# Reshaping a minibinder against a Chloroflexota flavin reductase

The surface this binder covered was mostly β-sheet, with greasy side chains among polar ones, flanked by loops and a helix. It belonged to a flavin reductase family protein from Chloroflexota. All structures and outcomes here were computed, and remain unverified predictions.

Target sequence: MKQGGAMSQVDGQSFKNILACWTAGITVVSVASRGDWQAITVNSFASVSMQPPFIVLNIANRLDIAAYIRREKHFAISILSDQQLELGKRFAGYYDHLRENRFEGLDCETSALGDPIIDESMAWLSCELQQRIDVGENSMILGKVVEGGWTDDKLPLLYHNRQWGVFQSQEDK

Starting binder, a 78-residue minibinder: SEIIYKDKDMAALLIPLKDEDGNPTYLLLMSVNLGEGQFAYLRIRFPYEPTEEEVQEALDALKAAGEEIIEEARKERS

Modelled complex:
């Protein structure tokens, strides 16, 4: 039986470089609470199951959005299109001058549960909080999807090798 | 869902699910905090309701894997 030998041959920097080769989509997690909106770009979004329709993500506990999710017990997820690079960067914290209001100038729809959904996103999900567990300084969040939407006419914003990118199909239509 | 393990670096849930025919299945889902905002997810699926012994054995395997991943991630910092 292999006793973890493959991982012992890969140091931490090599592992990070390997993971950087994996292409991911970009999501923004958002929640409304007591007249205020919070959102954060999340790189830990993953599907969990179709039935029930569960997703998982992790949020740093130091961020106001973590407290908002714990209090309100719902949140939304917007999957960004390739026309939304600036929004992906905005909610990832690239623009310090927007720190006090990262939603300045943005149009958002509101989910049935009251959370902001980023307009023009490729797809979105509205979730009820199913379970929340502290993992160090982060929370593991299991959400049950209760509402969502998508469109066929947008392409995704991508992250690959620490760079933002776009999808280009190699197939003719 | 049920929290079945938690420490400062890892947490695990046992999640009851269903297959296409509506039969119960279960997912053991573990989140491993790698530091610097990075996480890994480890999964073991049961196509039936597992016994407590089966859950514990699977959890022990995932904990061992998670501890190795954390150890390797931390070597970069030393």
């Amino acid at each position: 039986m292999k006793q973890g030998g493959a991982m012992s041959q890969v140091d931490g920097q090599s592992f990070k470089n390997i993971l950087a080769c994996w292409t991911a989509g970009i999501t923004v997690v958002s929640v409304a609470s007591r007249g205020d909106w919070q959102a954060i770009t999340v790189n830990s979004f993953a599907s969990v199951s179709m039935q029930p329709p569960f997703i998982v993500l992790n949020i740093a506990n130091r961020l106001d959005i973590a407290a908002y999710i714990r209090r309100e017990k719902h949140f939304a997820i917007s999957i960004l299109s390739d026309q939304q690079l600036e929004l992906g960067k905005r909610f990832a914290g690239y623009y310090d001058h927007l720190r006090e209001n990262r939603f300045e100038g943005l149009d958002c729809e509101t989910s049935a549960l009251g959370d902001p959904i980023i307009d023009e996103s490729m797809a979105w999900l509205s979730c009820e909080l199913q379970q929340r567990i502290d993992v160090g300084e982060n929370s593991m969040i299991l959400g049950k999807v209760v509402e969502g939407g998508w469109t066929d006419d947008k392409l995704p914003l991508l992250y690959h090798n620490r760079q933002w990118g776009v999808f280009q199909s190699q197939e003719d239509k | 869902s049920e929290i079945i393990y938690k420490d400062k670096d890892m947490a695990a849930l046992l999640i009851p699910l269903k297959d296409e025919d509506g039969n119960p299945t279960y997912l053991l889902l573990m989140s491993v905090n790698l530091g610097e905002g990075q996480f890994a997810y480890l999964r073991i699926r049961f196509p039936y309701e597992p016994t407590e012994e089966e859950v514990q054995e699977a959890l022990d395997a995932l904990k061992a894997a998670g501890e190795e991943i954390i150890e390797e991630a931390r070597k970069e910092r030393s």

Each variant was compared with the parent, the best design up to that point. Changes always refer to the binder.

## The sheet and the helix beside it

The first variant was Ala11→Ile + Asn33→Tyr + Leu34→Ala. Ala11 had rested on target Ile133, Asn33 had hydrogen-bonded to target Val135's backbone, and Leu34 had grazed target Phe15. The predicted advantage went to the parent. The variant could not be placed reliably, perhaps because two larger side chains crowded the interface.

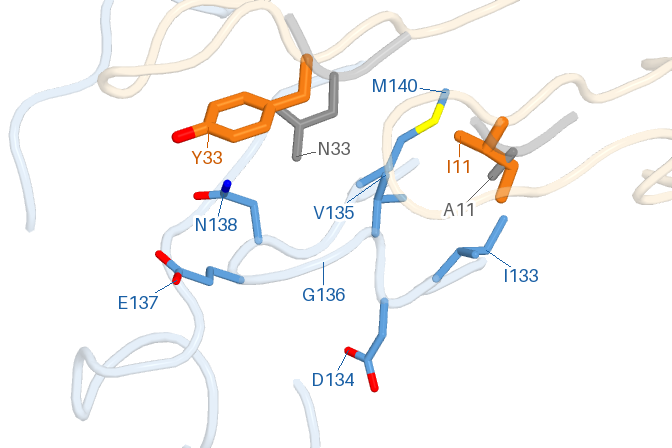
Ala11→Ile and Asn33→Tyr near target Ile133 and Val135, with old side chains gray, new ones orange and target residues blue. Each close-up shows one of several predicted models, with close polar atoms joined by dashes; only those that persist from model to model count as bonds in the text.

Ile69→Trp + Glu72→Ser altered the binder's helix, where Ile69 had leaned on target Phe15 and Glu72 had skimmed target Val10, Asp11 and Gly12. This variant was predicted to bind about as tightly as the parent. Trp69 still met Phe15 and Ser72 stayed peripheral, so the extra bulk apparently bought little.

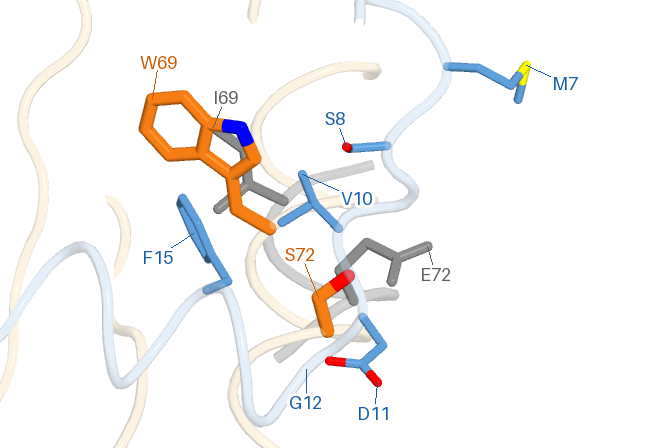
Ile69→Trp and Glu72→Ser beside target Phe15, Asp11 and Gly12.

Next came Ser1→Asn + Lys8→Gly + Tyr41→Phe. Ser1 had brushed target Gln130, Gln131 and Leu142, and Lys8 had shared a backbone hydrogen bond with target Gly136. Tyr41 had lain against target Ala46 and Val56, hydrogen-bonding to Asn58 and the Ser44 backbone. The trio was predicted to weaken binding, and no dependable pose emerged. Phenylalanine lacks tyrosine's hydroxyl, a plausible cost, though that change was not isolated.

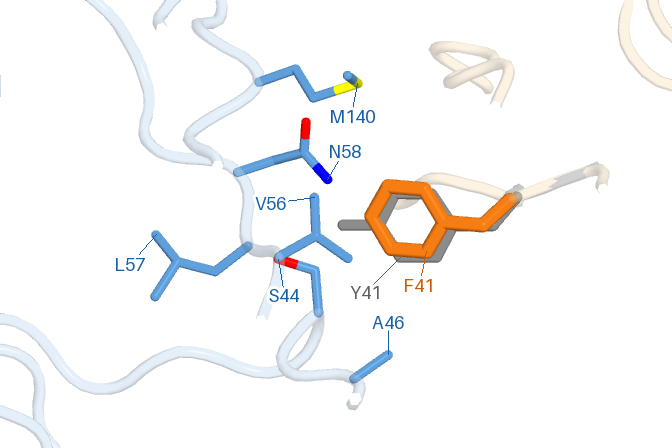
Tyr41→Phe among target Ser44, Ala46, Val56 and Asn58.

In Leu13→Phe + Glu68→Gln, the leucine had covered target Gln131, Ile133 and Leu142, while the glutamate had hardly reached target Gln3 and Gly4. The modelled grip was no tighter or looser than before. Phe13 added target Met140 and binder Ala11 reached target Val135, suggesting room for a ring but no need for one.

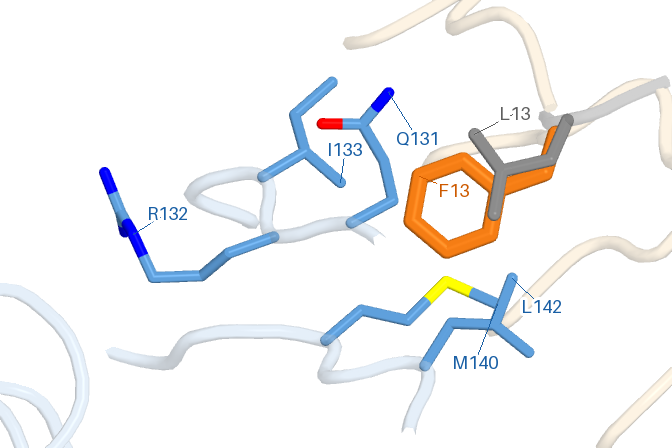
Leu13→Phe over target Gln131, Ile133, Met140 and Leu142.

Leu27→Met + Phe39→Ile + Glu76→Leu followed. Leu27 had grazed target Val48, and Phe39 had sat on target Asn58 and Asn138. Glu76 had touched target Gly12 and Gln13 and formed a salt bridge with Lys16. The set seemed inconsequential for predicted binding. Ile39 met target Ser44 and Asn58, and Leu76 met target Ser14 and Lys16. The salt bridge may have been dispensable, as exposed ones often are.

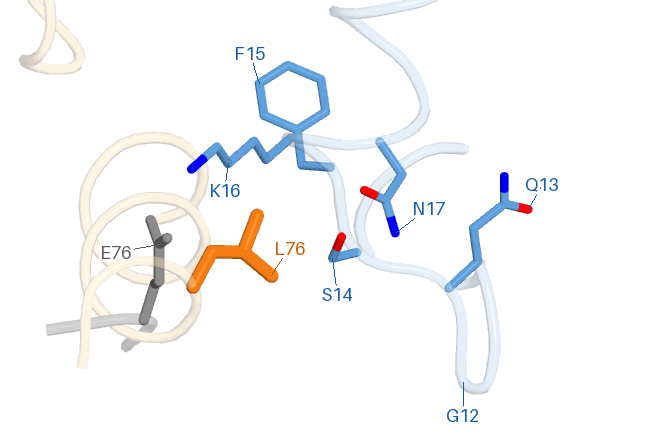
Glu76→Leu beside target Gly12, Gln13, Ser14 and Lys16.

Lys6→Ser + Glu76→Ala replaced that same glutamate and a lysine lying on target Ile133. The predicted advantage went to the variant by a wide margin, and it became the parent. Ser6 kept Ile133 and hydrogen-bonded to target Asp134's backbone. Binder Asp7 gained a backbone bond with target Gly136, binder Ala11 reached target Val135, and Ala76 touched target Gly12 and Lys16. A snugger fit along the target's strand edge could explain the gain, although the two changes were never separated.

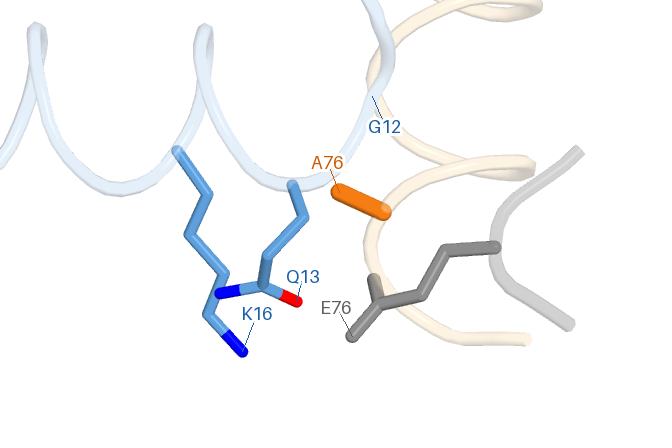
Glu76→Ala near target Gly12, Gln13 and Lys16.

## The middle of the sheet and its bordering loops

Lys8→Glu + Phe39→Met + Tyr41→Ala involved the backbone partner of target Gly136 and both aromatics beside target Asn58. This variant was predicted to bind far less tightly than the parent, and its placement was uncertain. Removing both rings probably left the middle of the interface underfilled.

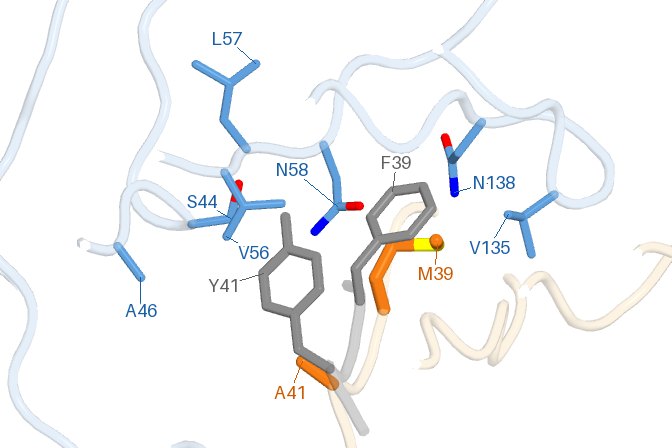
Phe39→Met and Tyr41→Ala near target Ser44, Val56 and Asn58.

In Lys8→Asp + Leu17→Val + Leu27→Ile, Lys8 had bonded to target Gly136, Leu17 had covered target Ser49 and Phe54, and Leu27 had skimmed target Val48. The combination was predicted to strengthen binding and was carried forward. Asp8 preserved the backbone bond, Val17 added target Pro52, and Ile27 settled against Val48. Valine and isoleucine favor strands, which may have helped alongside the closer packing.

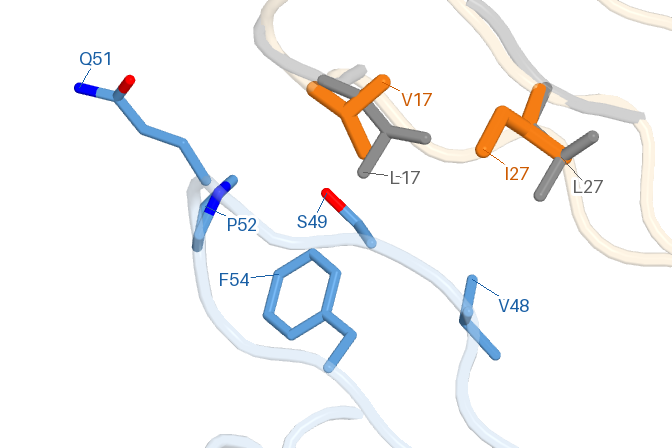
Leu17→Val and Leu27→Ile facing target Val48, Ser49, Pro52 and Phe54.

Then came Glu36→Gln + Arg43→Asn + Glu68→Asp. Glu36 had formed a salt bridge with target Lys16, Arg43 had hydrogen-bonded to target Ser47's backbone, and Glu68 had lacked a consistent partner. The computed grip was looser than before. Gln36 only brushed Lys16, Asn43 and Asp68 held nothing steadily, and binder Ile27 left target Val48. Lost charge at 36 and lost reach at 43 were both plausible causes.

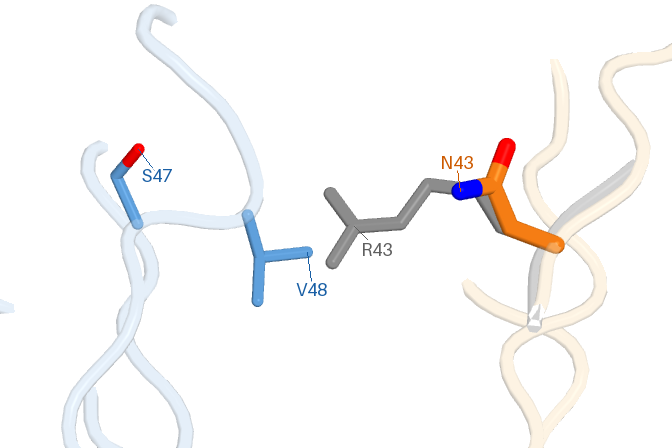
Arg43→Asn opposite target Ser47 and Val48.

Asp8→Gly + Val17→Gly + Ala76→Glu revisited residues touching, respectively, target Gly136, the patch around target Phe54, and target Gly12. It appeared unfavorable to predicted binding. Gly8 retained its backbone bond and Glu76 met target Lys16, but Gly17 lost Phe54 and binder Lys18 stopped packing against target Gln51. The glycines likely sacrificed both packing and rigidity.

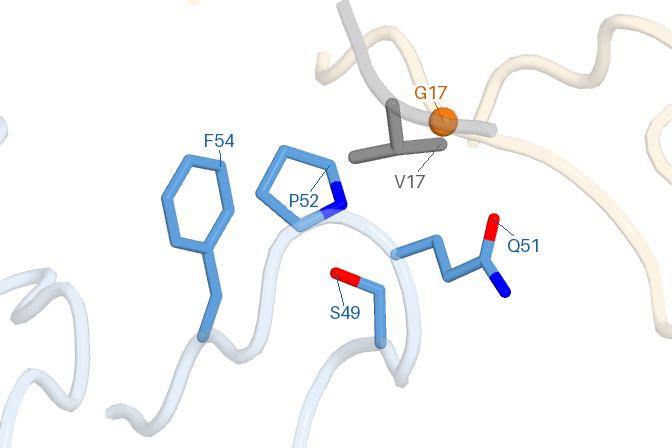
Val17→Gly beside target Ser49, Gln51, Pro52 and Phe54.

Asp19→Glu + Tyr41→Lys changed a residue grazing target Gln51 and the tyrosine spanning target Ser44, Ala46, Val56 and Asn58. The prediction heavily favored the parent, with no trustworthy pose for the variant. Lysine may have brought charge into a site suited to a ring. Every variant lacking Tyr41 had lost a reliable pose, though each carried other changes.

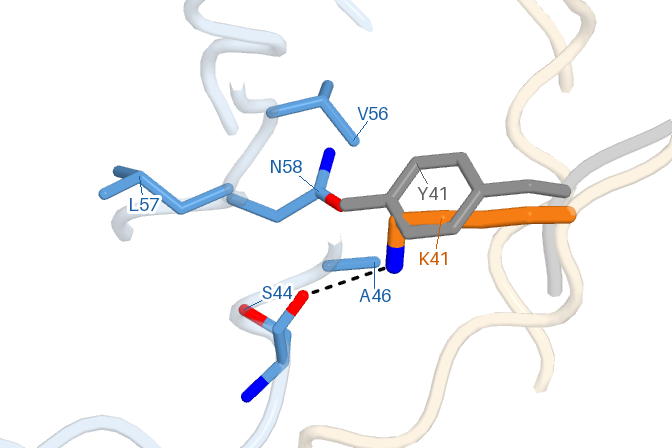
Tyr41→Lys among target Ser44, Ala46, Val56 and Asn58.

## The helix contact and the hydrophobic patch

In Arg43→His + Ala65→Tyr + Ile69→Leu, Arg43 had reached target Ser47's backbone, Ala65 had made no lasting contact, and Ile69 had touched target Phe15. The variant was predicted to bind less tightly than the parent. Tyr65 found target Gly5 and Leu69 kept Phe15, but His43 had no stable partner. Like asparagine, histidine was probably too short to replace arginine.

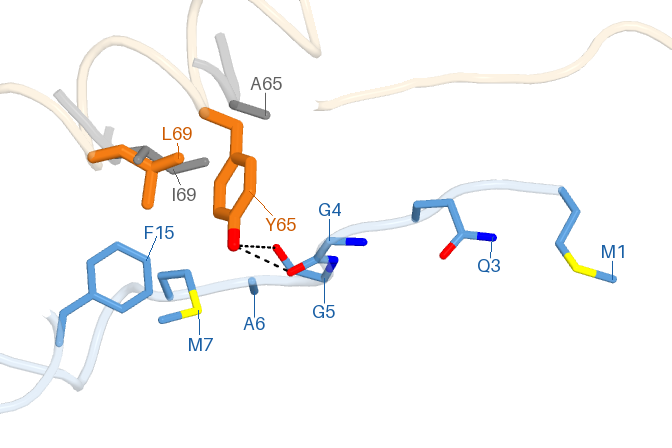
Ala65→Tyr and Ile69→Leu near target Gly5 and Phe15.

The next variant was Ile15→Met + Leu29→Phe + Phe39→Thr. On the target, Ile15 had covered Phe54 and Leu142; Leu29 had covered Val48, Val56 and Met140; and Phe39 had met Ser44, Asn58 and Asn138. These changes were predicted to weaken binding sharply. Met15 and Phe29 retained the old partners, Met15 adding Val48, while Thr39 kept only Asn58. Binder Ser6 and Asp7 lost their hydrogen bonds to the target, hinting that the altered packing had shifted the sheet.

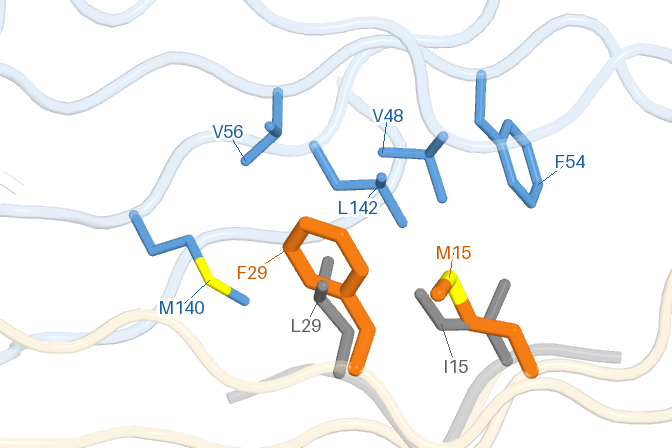
Ile15→Met and Leu29→Phe against target Val48, Phe54, Val56, Met140 and Leu142.

In Met10→Phe + Lys18→Glu + Ile69→Leu, Met10 had brushed target Val135, Lys18 had packed and backbone-bonded with target Gln51, and Ile69 had rested on target Phe15. The modelled grip was tighter than before, making this the parent. Phe10 remained marginal, Glu18 kept Gln51, and Leu69 added target Leu19. Binder Asp8 and Ala11 gained packing against target Gly136 and Met140, respectively. Broader packing may have helped, but Leu69 had also appeared in a losing variant and could not be credited alone.

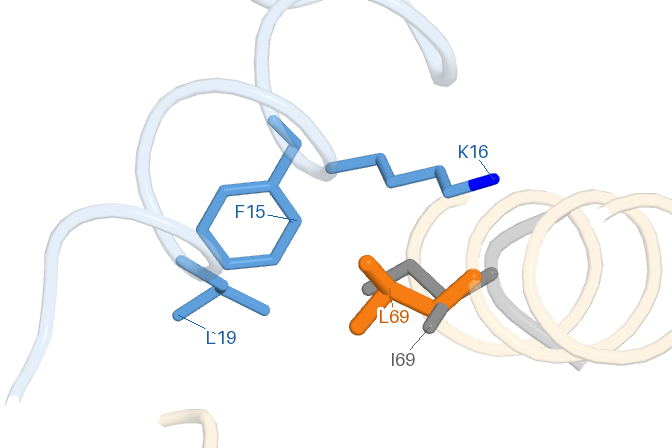
Ile69→Leu beside target Phe15, Lys16 and Leu19, with the old binder laid onto the new pose.

Ala12→Lys + Phe39→Trp + Glu72→Thr replaced light contacts with target Ile133 (Ala12) and target Gly12 and Gln13 (Glu72), plus the ring on target Asn58, Val135 and Asn138. The set seemed strongly unfavorable to predicted binding. Lys12 stayed marginal, Trp39 added target Ser44, and Thr72 pressed on Gly12. Binder Ser1 lost its hydrogen bond to target Gln131, and binder Leu29 left target Val48. These modest shifts did not clearly explain so large a drop.

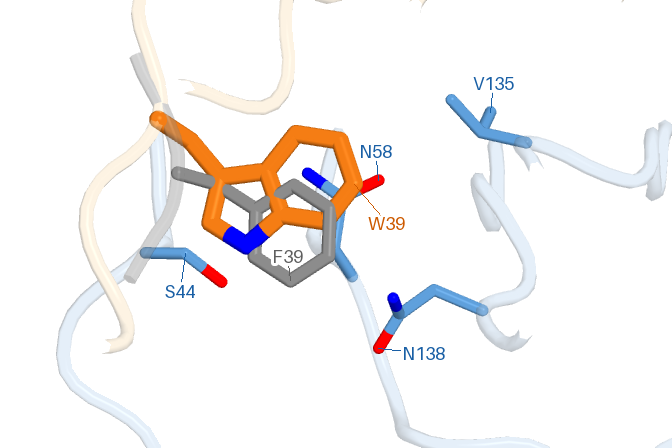
Phe39→Trp among target Ser44, Asn58, Val135 and Asn138.

## The whole interface

The best design carried Lys6→Ser + Lys8→Asp + Met10→Phe + Leu17→Val + Lys18→Glu + Leu27→Ile + Ile69→Leu + Glu76→Ala. It was predicted to bind far better than the start, with a confidently modelled interface.

Final binder: SEIIYSDDDFAALLIPVEDEDGNPTYILLMSVNLGEGQFAYLRIRFPYEPTEEEVQEALDALKAAGEELIEEARKARS

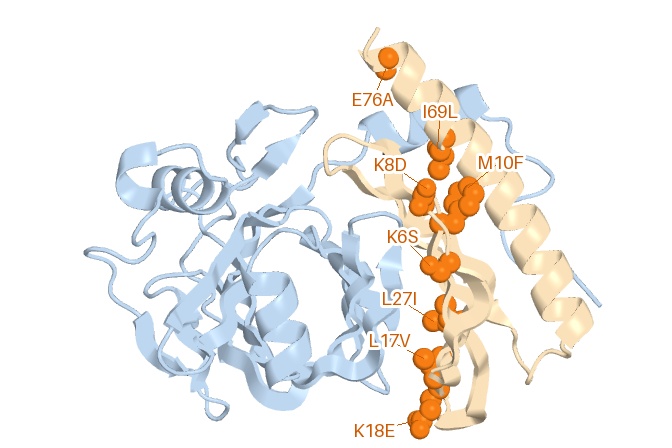
The final complex, with the target pale blue, the binder pale orange and side chains differing from the start as orange spheres.

Since changes always came in groups, each preference was an inference. The predictions favored hydrophobic side chains at binder positions 13, 15, 17 and 29, covering target Phe54, Val56, Ile133, Met140 and Leu142. They favored Tyr41 for its ring and hydroxyl near target Ser44 and Asn58, with Phe39 alongside, though isoleucine was tolerated there.

At the margins, they favored small Ser6 and Ala11 by target Ile133, backbone bonds to target Gly136 and Gln51, and Arg43 long enough to reach target Ser47. Acidic Glu36, finally paired with target Arg162, and a hydrophobic residue at 69 against target Phe15 completed the pattern. By these predictions, the things to avoid were replacing Tyr41, shortening Arg43, putting glycine at 17, and adding bulk at 29 or 39 on the assumption that more contact would help.